# Mutating a helical minibinder against an anti-sigma factor antagonist

The target was an anti-sigma factor antagonist from Actinomycetota, possibly a single domain of it.

Target sequence: MEIEVEEKEGYHVVAPVGELDVYTIPLFRKVVLKLEGERARDLILDLTRVTFIDSSGLGSLIETYQKVKAVDGELAYVIDNPRVLKILSLVNLDKVFRVFSNLGQALQDVGVTGGYVDEEFFSDLT

Starting design: PMSESELKRKLLKLIIQANKLIQKAKDKGAPKEEIEDFKKALDEVIKEDDPDDEILQEFIDFVEELIEKIEDLLN

Co-folded model of the target and the binder:
Amino acid sequence: MEIEVEEKEGYHVVAPVGELDVYTIPLFRKVVLKLEGERARDLILDLTRVTFIDSSGLGSLIETYQKVKAVDGELAYVIDNPRVLKILSLVNLDKVFRVFSNLGQALQDVGVTGGYVDEEFFSDLT
Amino acid sequence: PMSESELKRKLLKLIIQANKLIQKAKDKGAPKEEIEDFKKALDEVIKEDDPDDEILQEFIDFVEELIEKIEDLLN
Repeated sequence: MEIEVEEKEGYHVVAPVGELDVYTIPLFRKVVLKLEGERARDLILDLTRVTFIDSSGLGSLIETYQKVKAVDGELAYVIDNPRVLKILSLVNLDKVFRVFSNLGQALQDVGVTGGYVDEEFFSDLT
Repeated sequence: PMSESELKRKLLKLIIQANKLIQKAKDKGAPKEEIEDFKKALDEVIKEDDPDDEILQEFIDFVEELIEKIEDLLN
């Protein structure tokens, strides 16, 4: 798994390539922790090059969300793969996460609208 | 009588719990094949396309049983 990190318009764009699963999560988690240590608050997770997510991958997306919100940051997800969207919809995360179909749209709309997020949804997941 | 949204949230909570327990079993040196079997069983749940409430409840029951099996292994 490769993870590309780029800073664009005040956001850190984190783009994993390949499968997000139990074997690759440690690398993904390390990247998020590094950004947290650098006090990066506003993230975009570009999942357009993610081909598969298992149950642990799903957990890592939630963990990242909780970390960003703990510091009052903004988090958006870029997802155009129907398989990934289907997994999110199984547990209503597609209705909770700020999801955009492409990076350009995410950069434009996250900066302008500021998302509302249902923090009660996540309050007892851990 | 749980709504679809409440069922999905409960299922998500159980999936997160199961993943944490699988990792704990792996850290304690549980047999590699049992770890892989637990992961495969859990991942079958997330493959279902648009389950109705009855299927969601079946998944909840299944993951609860899986959690019990993992906890028994840890004890």

The 75-residue binder lay against the target mainly through two helices. On helix 1, Leu12 sat among the target's hydrophobic Ile62, Val91, Leu93, Phe121 and Leu125, while Lys8 and Arg9 made polar contacts nearby. Helix 2 ran past target Val22, Tyr23, Asp54 and Ser55.

All structures and outcomes here were computed, and none was confirmed by experiment. Each variant was built on the working design, the best so far, and compared with it. Mutations always refer to the binder.

## 1. p.Leu11Phe/p.Ile15Gln

Leu11 rested on target Leu90, and Ile15 grazed target Ser55. With these mutations, the modelled complex seemed far more loosely bound. No reliable pose emerged. Added bulk at 11 or polarity at 15 may have disturbed the helix's hydrophobic face.

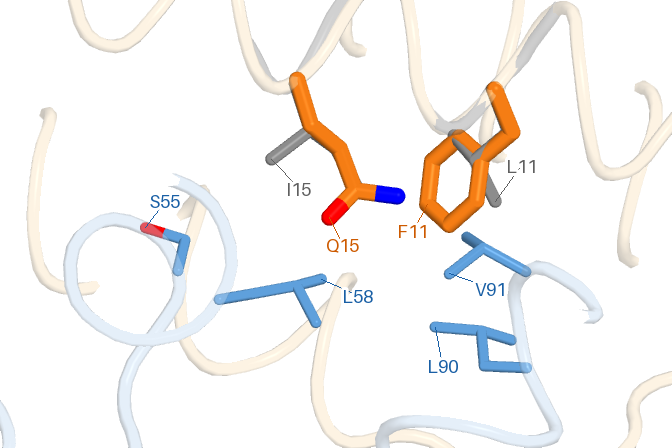
p.Leu11Phe/p.Ile15Gln overlaid on the earlier pose near target Ser55 and Leu90, with old side chains gray, new ones orange and target residues blue. Dashes in these pictures mark polar contacts in a single prediction; the text follows the consensus of the predictions, so the two can differ.

## 2. p.Leu12Gln/p.Ile16Asp

Leu12 occupied the target's hydrophobic patch, and Ile16 touched target Leu125. The prediction was a much worse binder, and its placement was uncertain. Polar groups probably shed water here without finding partners in return.

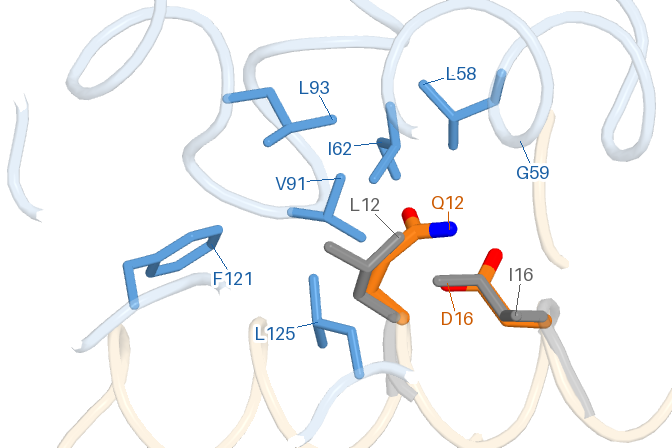
p.Leu12Gln/p.Ile16Asp overlaid on the earlier pose near target Ile62, Val91 and Leu125.

## 3. p.Arg9His/p.Ile16Leu

Arg9 formed a salt bridge with target Asp124 and hydrogen bonds to the backbone of target Glu120 and Phe121. Ile16 touched target Leu125. In short, better binding was predicted, and this became the working design.

His9 lay against target Phe121 and hydrogen-bonded to Asp124, whose salt bridge passed to binder Lys13. Leu16 reached target Ile62 as well as Leu125. Wider hydrophobic coverage may have helped, though neither mutation was tested alone.

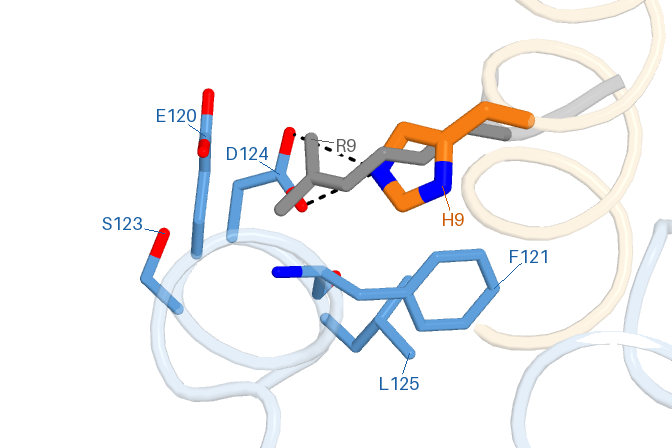
p.Arg9His beside target Glu120, Phe121 and Asp124.

## 4. p.Leu12Asp/p.Lys39Glu

Leu12 filled the hydrophobic patch, and Lys39 leaned on target Val22. These mutations left the predicted hold on the target far looser, without a dependable pose. Burying a carboxylate at 12 was probably costly, and Glu39 may have been repelled by target Asp21 and Asp54.

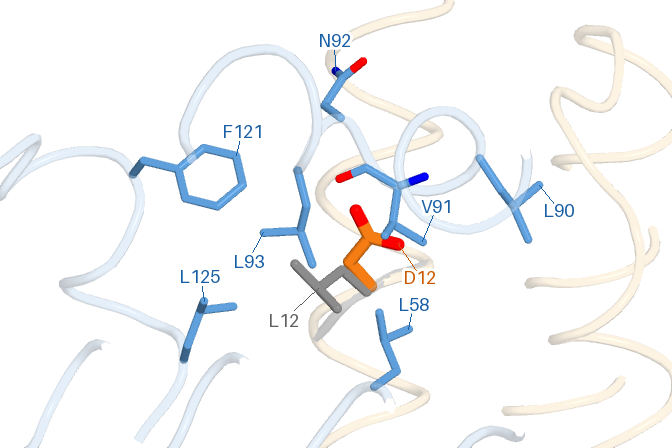
p.Leu12Asp overlaid on the earlier pose among target Val91, Leu93 and Phe121.

## 5. p.Lys8Met/p.His9Ile/p.Leu12Ser

Lys8 hydrogen-bonded to the backbone of target Ser89, His9 to target Asp124, and Leu12 covered the patch. With all three replaced, the complex was predicted to be much more loosely bound. The binder could not be placed reliably. Methionine and isoleucine cannot make those side-chain hydrogen bonds, and serine probably left the patch unfilled.

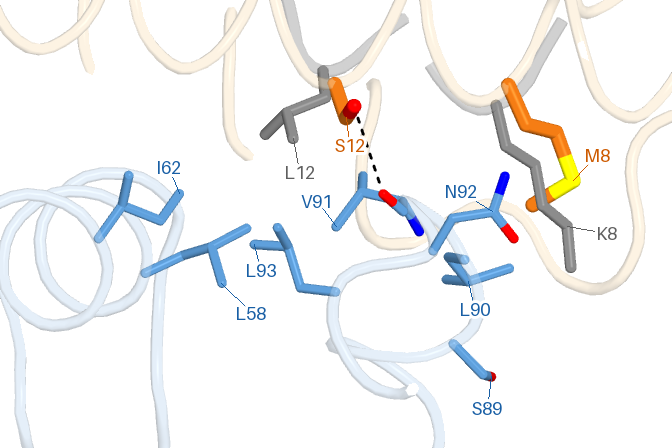
p.Leu12Ser and p.Lys8Met near target Ile62, Ser89 and Val91.

## 6. p.Lys8Asn/p.Asp43Tyr

Lys8 stretched along target Leu90, Val91 and Asn92. Asp43 hydrogen-bonded to target Ser55, close to the like-charged target Asp54. This variant was predicted to be a far worse binder and had no trustworthy pose. Asparagine may have lacked lysine's reach, or tyrosine may have crowded Ser55.

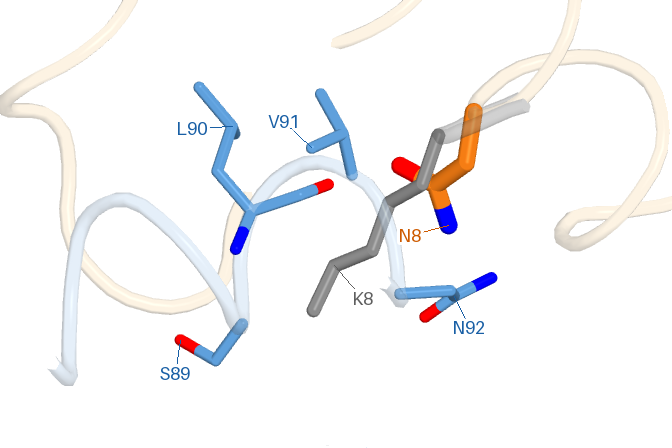
p.Lys8Asn beside target Ser89, Leu90, Val91 and Asn92.

## 7. p.Asp43Asn/p.Ile46Leu

Asp43 bonded to target Ser55 beside target Asp54, and Ile46 touched both, along with target Leu90. The short version was better predicted binding, and both mutations were carried forward.

Asn43 kept the hydrogen bonds to Ser55 and settled against Asp54. Leu46 traded target Leu90 for Ile87. An amide preserves aspartate's shape without its charge, so relieved repulsion was a plausible reason, although Leu46 may have contributed.

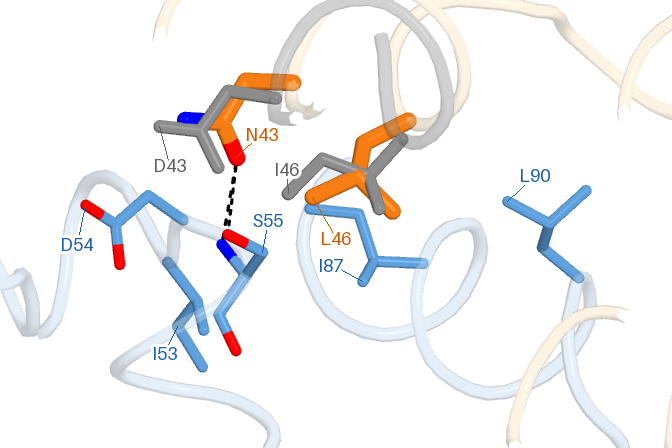
p.Ile46Leu and p.Asp43Asn near target Asp54, Ser55 and Ile87.

## 8. p.Glu36Arg/p.Glu48Asp/p.Leu56Pro

Glu36 hydrogen-bonded to target Tyr23, Glu48 had no lasting target contact, and Leu56 brushed target Leu90. The mutations left the modelled grip much looser.

None of the new residues engaged the target consistently. The pose shifted, and binder Ser5 lost its bond to target Asn92. Proline may have distorted helix 3, compounding the loss at Tyr23.

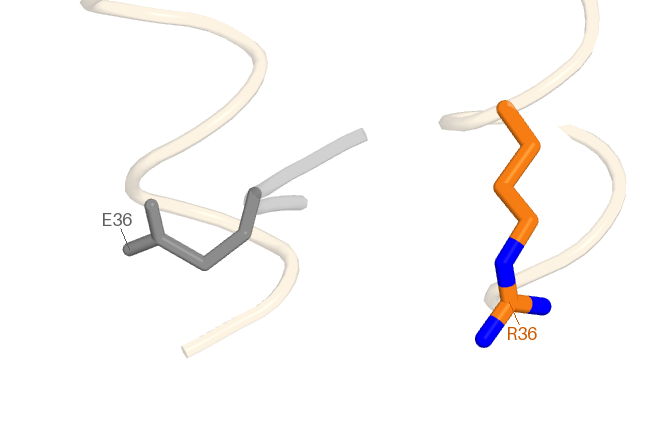
p.Glu36Arg, with the old binder overlaid on the new pose and no target residue near enough to draw.

## 9. p.Lys8Pro/p.Asp49Asn

Lys8 bonded to the backbone of target Ser89, and Asp49 lay against target Lys86. With this pair, the computed complex seemed more loosely bound.

Pro8 still touched target Val91 and Asn92 but lost Ser89 and Leu90, and binder Ser5 again lost its bond to Asn92. Asn49 only skimmed Lys86. Losing lysine's reach and the attraction to Lys86 could both have mattered.

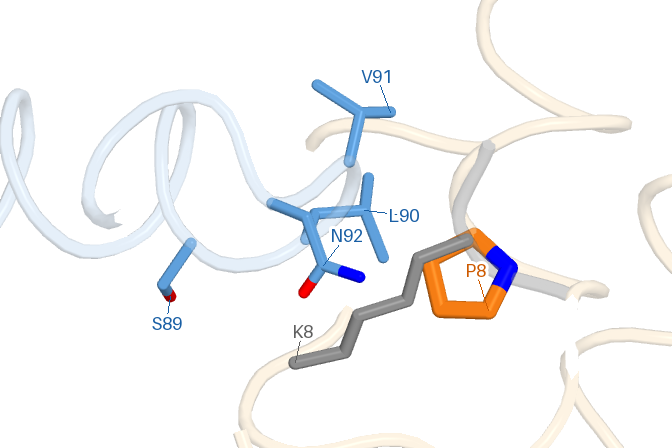
p.Lys8Pro beside target Ser89, Val91 and Asn92.

## 10. p.Leu12Met/p.Glu36Lys/p.Lys39Ile

Leu12 sat in the patch, Glu36 bonded to target Tyr23, and Lys39 touched target Val22. The model suggested a worse binder.

Met12 kept most of the patch, exchanging target Leu125 for Phe122. Ile39 still met Val22, but Lys36 found no partner. The cost may have come from the missing Tyr23 bond, methionine's flexibility or the lost charge at 39.

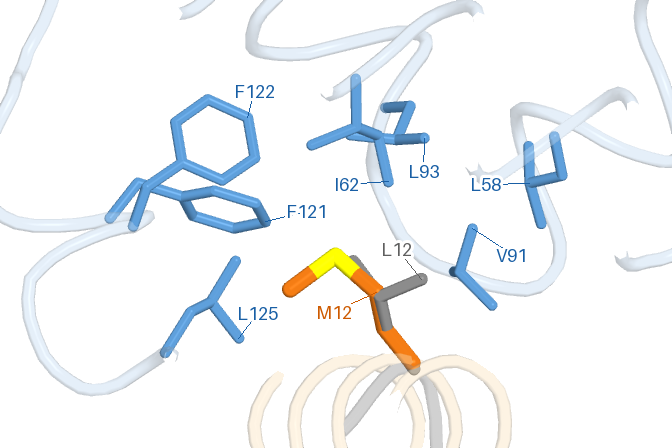
p.Leu12Met among target Ile62, Phe121, Phe122 and Leu125.

## 11. p.Ser5Asp/p.Asn19Ala/p.Gln23Glu

Ser5 hydrogen-bonded to target Asn92 and Asn19 to target Ser55, while Gln23 had no stable partner. In brief, binding was predicted to improve, and this became the working design.

Asp5 kept a bond to Asn92 and paired with target Lys95. Glu23 paired with target Arg29 and touched Val22. Ala19 rested against Ser55 without hydrogen bonds. Binder Lys26 also reached target Val22 and Tyr23, and binder Lys39 paired with target Asp21. Complementary charges at the rim may have outweighed the lost bonds.

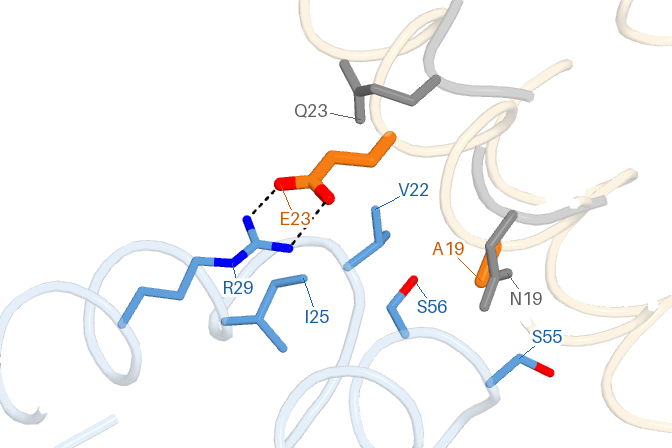
p.Asn19Ala and p.Gln23Glu near target Val22, Arg29 and Ser55.

## 12. p.Leu12Ile/p.Lys13Gln

Leu12 spanned the patch, and Lys13 formed a salt bridge with target Asp124. These mutations loosened the predicted hold.

Ile12 gained target Leu58 but lost Leu93, Phe121 and Leu125. Gln13 replaced the salt bridge with hydrogen bonds. Isoleucine branches closer to the backbone than leucine, which probably limited its reach, and the lost charge may have added to the cost.

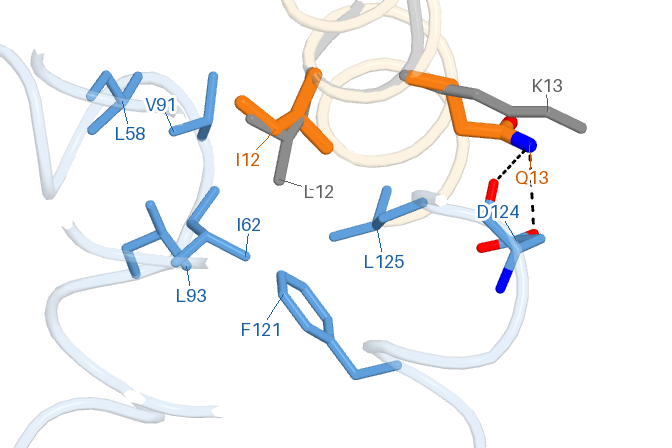
p.Leu12Ile and p.Lys13Gln near target Leu58, Phe121 and Asp124.

## 13. p.Leu12Phe/p.Leu16Met/p.Lys20Leu

Leu12 and Leu16 shared target Ile62 and Leu125, while Lys20 grazed target Thr126. With these changes, the modelled complex seemed far more loosely bound.

Phe12 kept the whole patch and added target Phe122, Met16 added target Leu58, and Leu20 made no lasting contact. However, binder His9 and Glu36 lost their hydrogen bonds to target Asp124 and Tyr23. The bulkier residues may have wedged the surfaces apart despite touching more of the target.

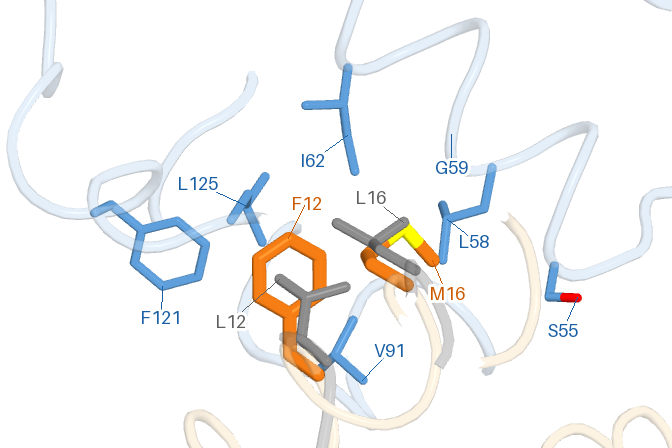
p.Leu12Phe and p.Leu16Met near target Leu58, Ile62 and Phe121.

## 14. p.Leu12Ala/p.Lys13Arg/p.Glu48Thr

Leu12 filled the patch, Lys13 paired with target Asp124, and Glu48 brushed target Leu90. The prediction was a much poorer binder.

Ala12 reached only target Val91. Arg13 touched target Leu125 without forming the salt bridge, and Thr48 had no steady partner. Binder His9 lost its bond to Asp124, and binder Leu16 lost target Ile62. An underfilled patch probably unsettled the surrounding contacts.

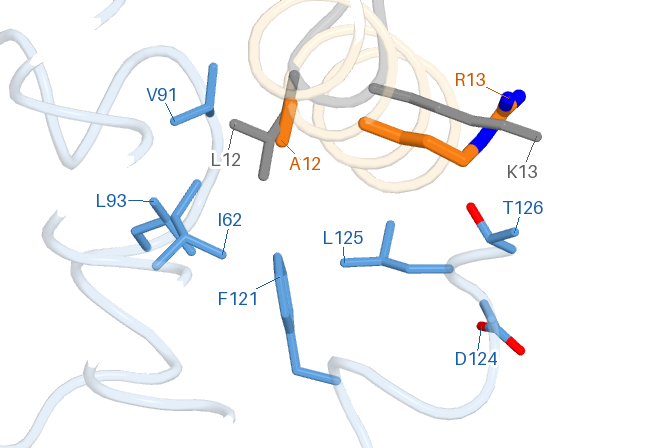
p.Leu12Ala and p.Lys13Arg near target Val91, Asp124 and Leu125.

## 15. p.Leu12Val/p.Ala19His

Leu12 covered the patch, and Ala19 rested on target Ser55. The short version was far worse predicted binding.

Val12 retained only target Val91 and Leu125. His19 gained a hydrogen bond to target Ser56, but binder Glu23 lost contact with target Val22. Valine was probably too short, and histidine may have crowded its site.

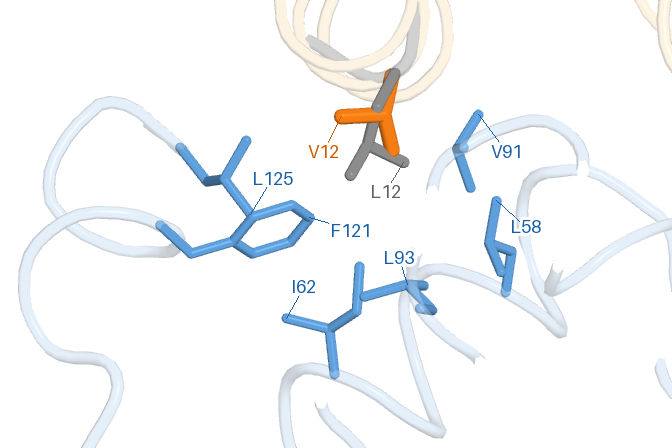
p.Leu12Val among target Ile62, Val91, Phe121 and Leu125.

## 16. p.Lys39Arg/p.Glu58Arg

Lys39 paired with target Asp21 and touched target Val22 and Asp54. Glu58 had no persistent target contact. The mutations tightened the predicted hold, and both were carried forward.

Arg39 bridged Asp21 and Asp54 while lying against target Val22 and Tyr23. Its broad guanidinium group probably suited the neighboring carboxylates. Arg58 found no partner, so contacts could not explain any contribution it made.

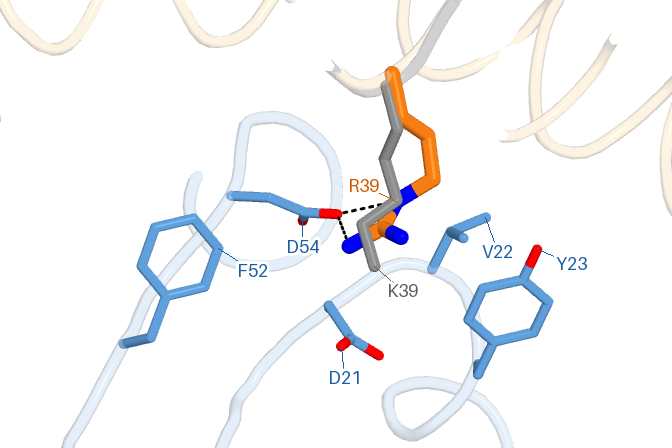
p.Lys39Arg beside target Asp21, Val22, Tyr23 and Asp54.

## 17. p.Glu23Met/p.Glu48Gln/p.Asp49Tyr

Glu23 and Asp49 formed salt bridges with target Arg29 and Lys86, respectively, and Glu48 had no stable partner. With these substitutions, the complex was predicted to be much more loosely bound.

Met23 still touched target Val22 and Tyr49 touched Lys86, while Gln48 stayed unengaged. Both salt bridges were gone, and binder Asn43 lost its bonds to target Ser55. Nonpolar contact apparently could not replace charge pairing here.

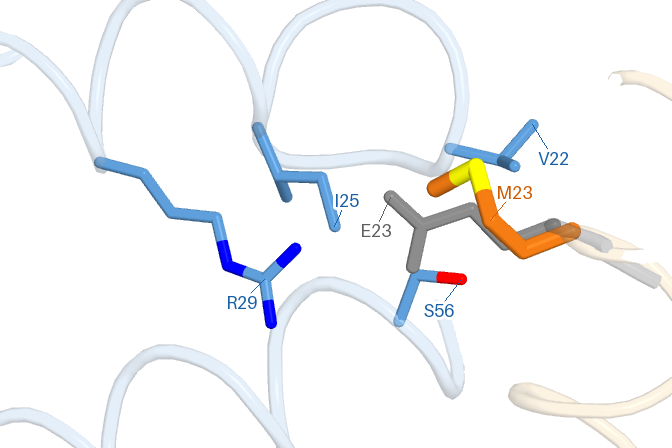
p.Glu23Met near target Val22 and Arg29.

## 18. p.Leu16Gln/p.Val45Lys/p.Leu46Pro

Leu16 touched target Ile62 and Leu125, Val45 skimmed target Leu90, and Leu46 lay against target Asp54 and Ile87. This was predicted to be a far worse binder, with no credible placement. Proline may have broken helix 2, while the other mutations put polar groups into hydrophobic surroundings.

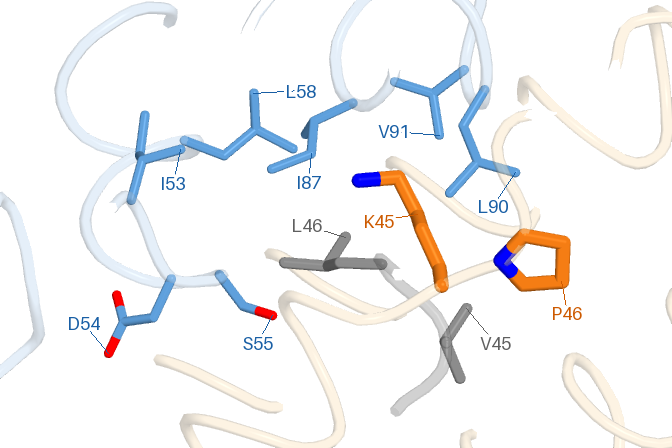
p.Leu46Pro and p.Val45Lys overlaid on the earlier pose near target Asp54, Ile87 and Leu90.

## The final design and what the target wants

Variant 16 was the best overall, combining the mutations of variants 3, 7, 11 and 16. Its interface was confidently modelled, and it was predicted to bind far better than the starting design.

Final design: PMSEDELKHKLLKLILQAAKLIEKAKDKGAPKEEIEDFRKALNEVLKEDDPDDEILQRFIDFVEELIEKIEDLLN

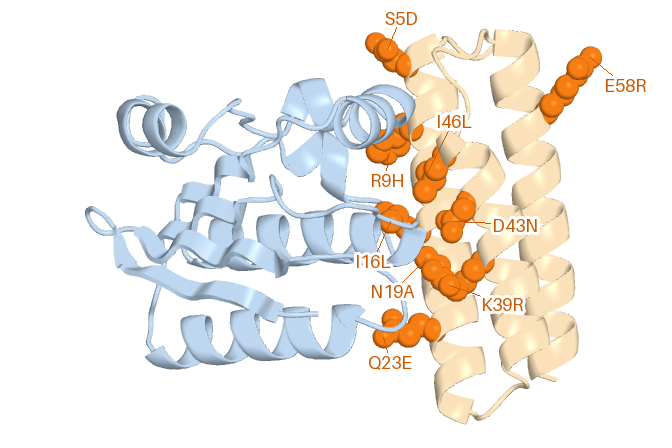
The final complex, with the target pale blue, the binder pale orange and side chains that differ from the start as orange spheres.

Because mutations came in groups, single-position preferences remained inferences. The predictions favored leucines at binder positions 12 and 16 over the target's hydrophobic patch, and at 46 against target Ile87. Every variant that replaced Leu12 fared worse, whether the substitute was polar, smaller, differently branched or bulkier.

Around this core, they favored matched polar groups: Lys8 reaching the backbone of target Ser89, His9 and Lys13 at target Asp124, Glu36 at target Tyr23, and neutral Asn43 at target Ser55, with a small Ala19 nearby. Binder Asp5, Glu23 and Asp49 suited target Lys95, Arg29 and Lys86, respectively, and binder Arg39 suited target Asp21 and Asp54.

The predictions argued against polar residues in the hydrophobic patch, prolines in the helices, acidic groups beside target Asp54, and trading salt bridges or hydrogen bonds for bulk.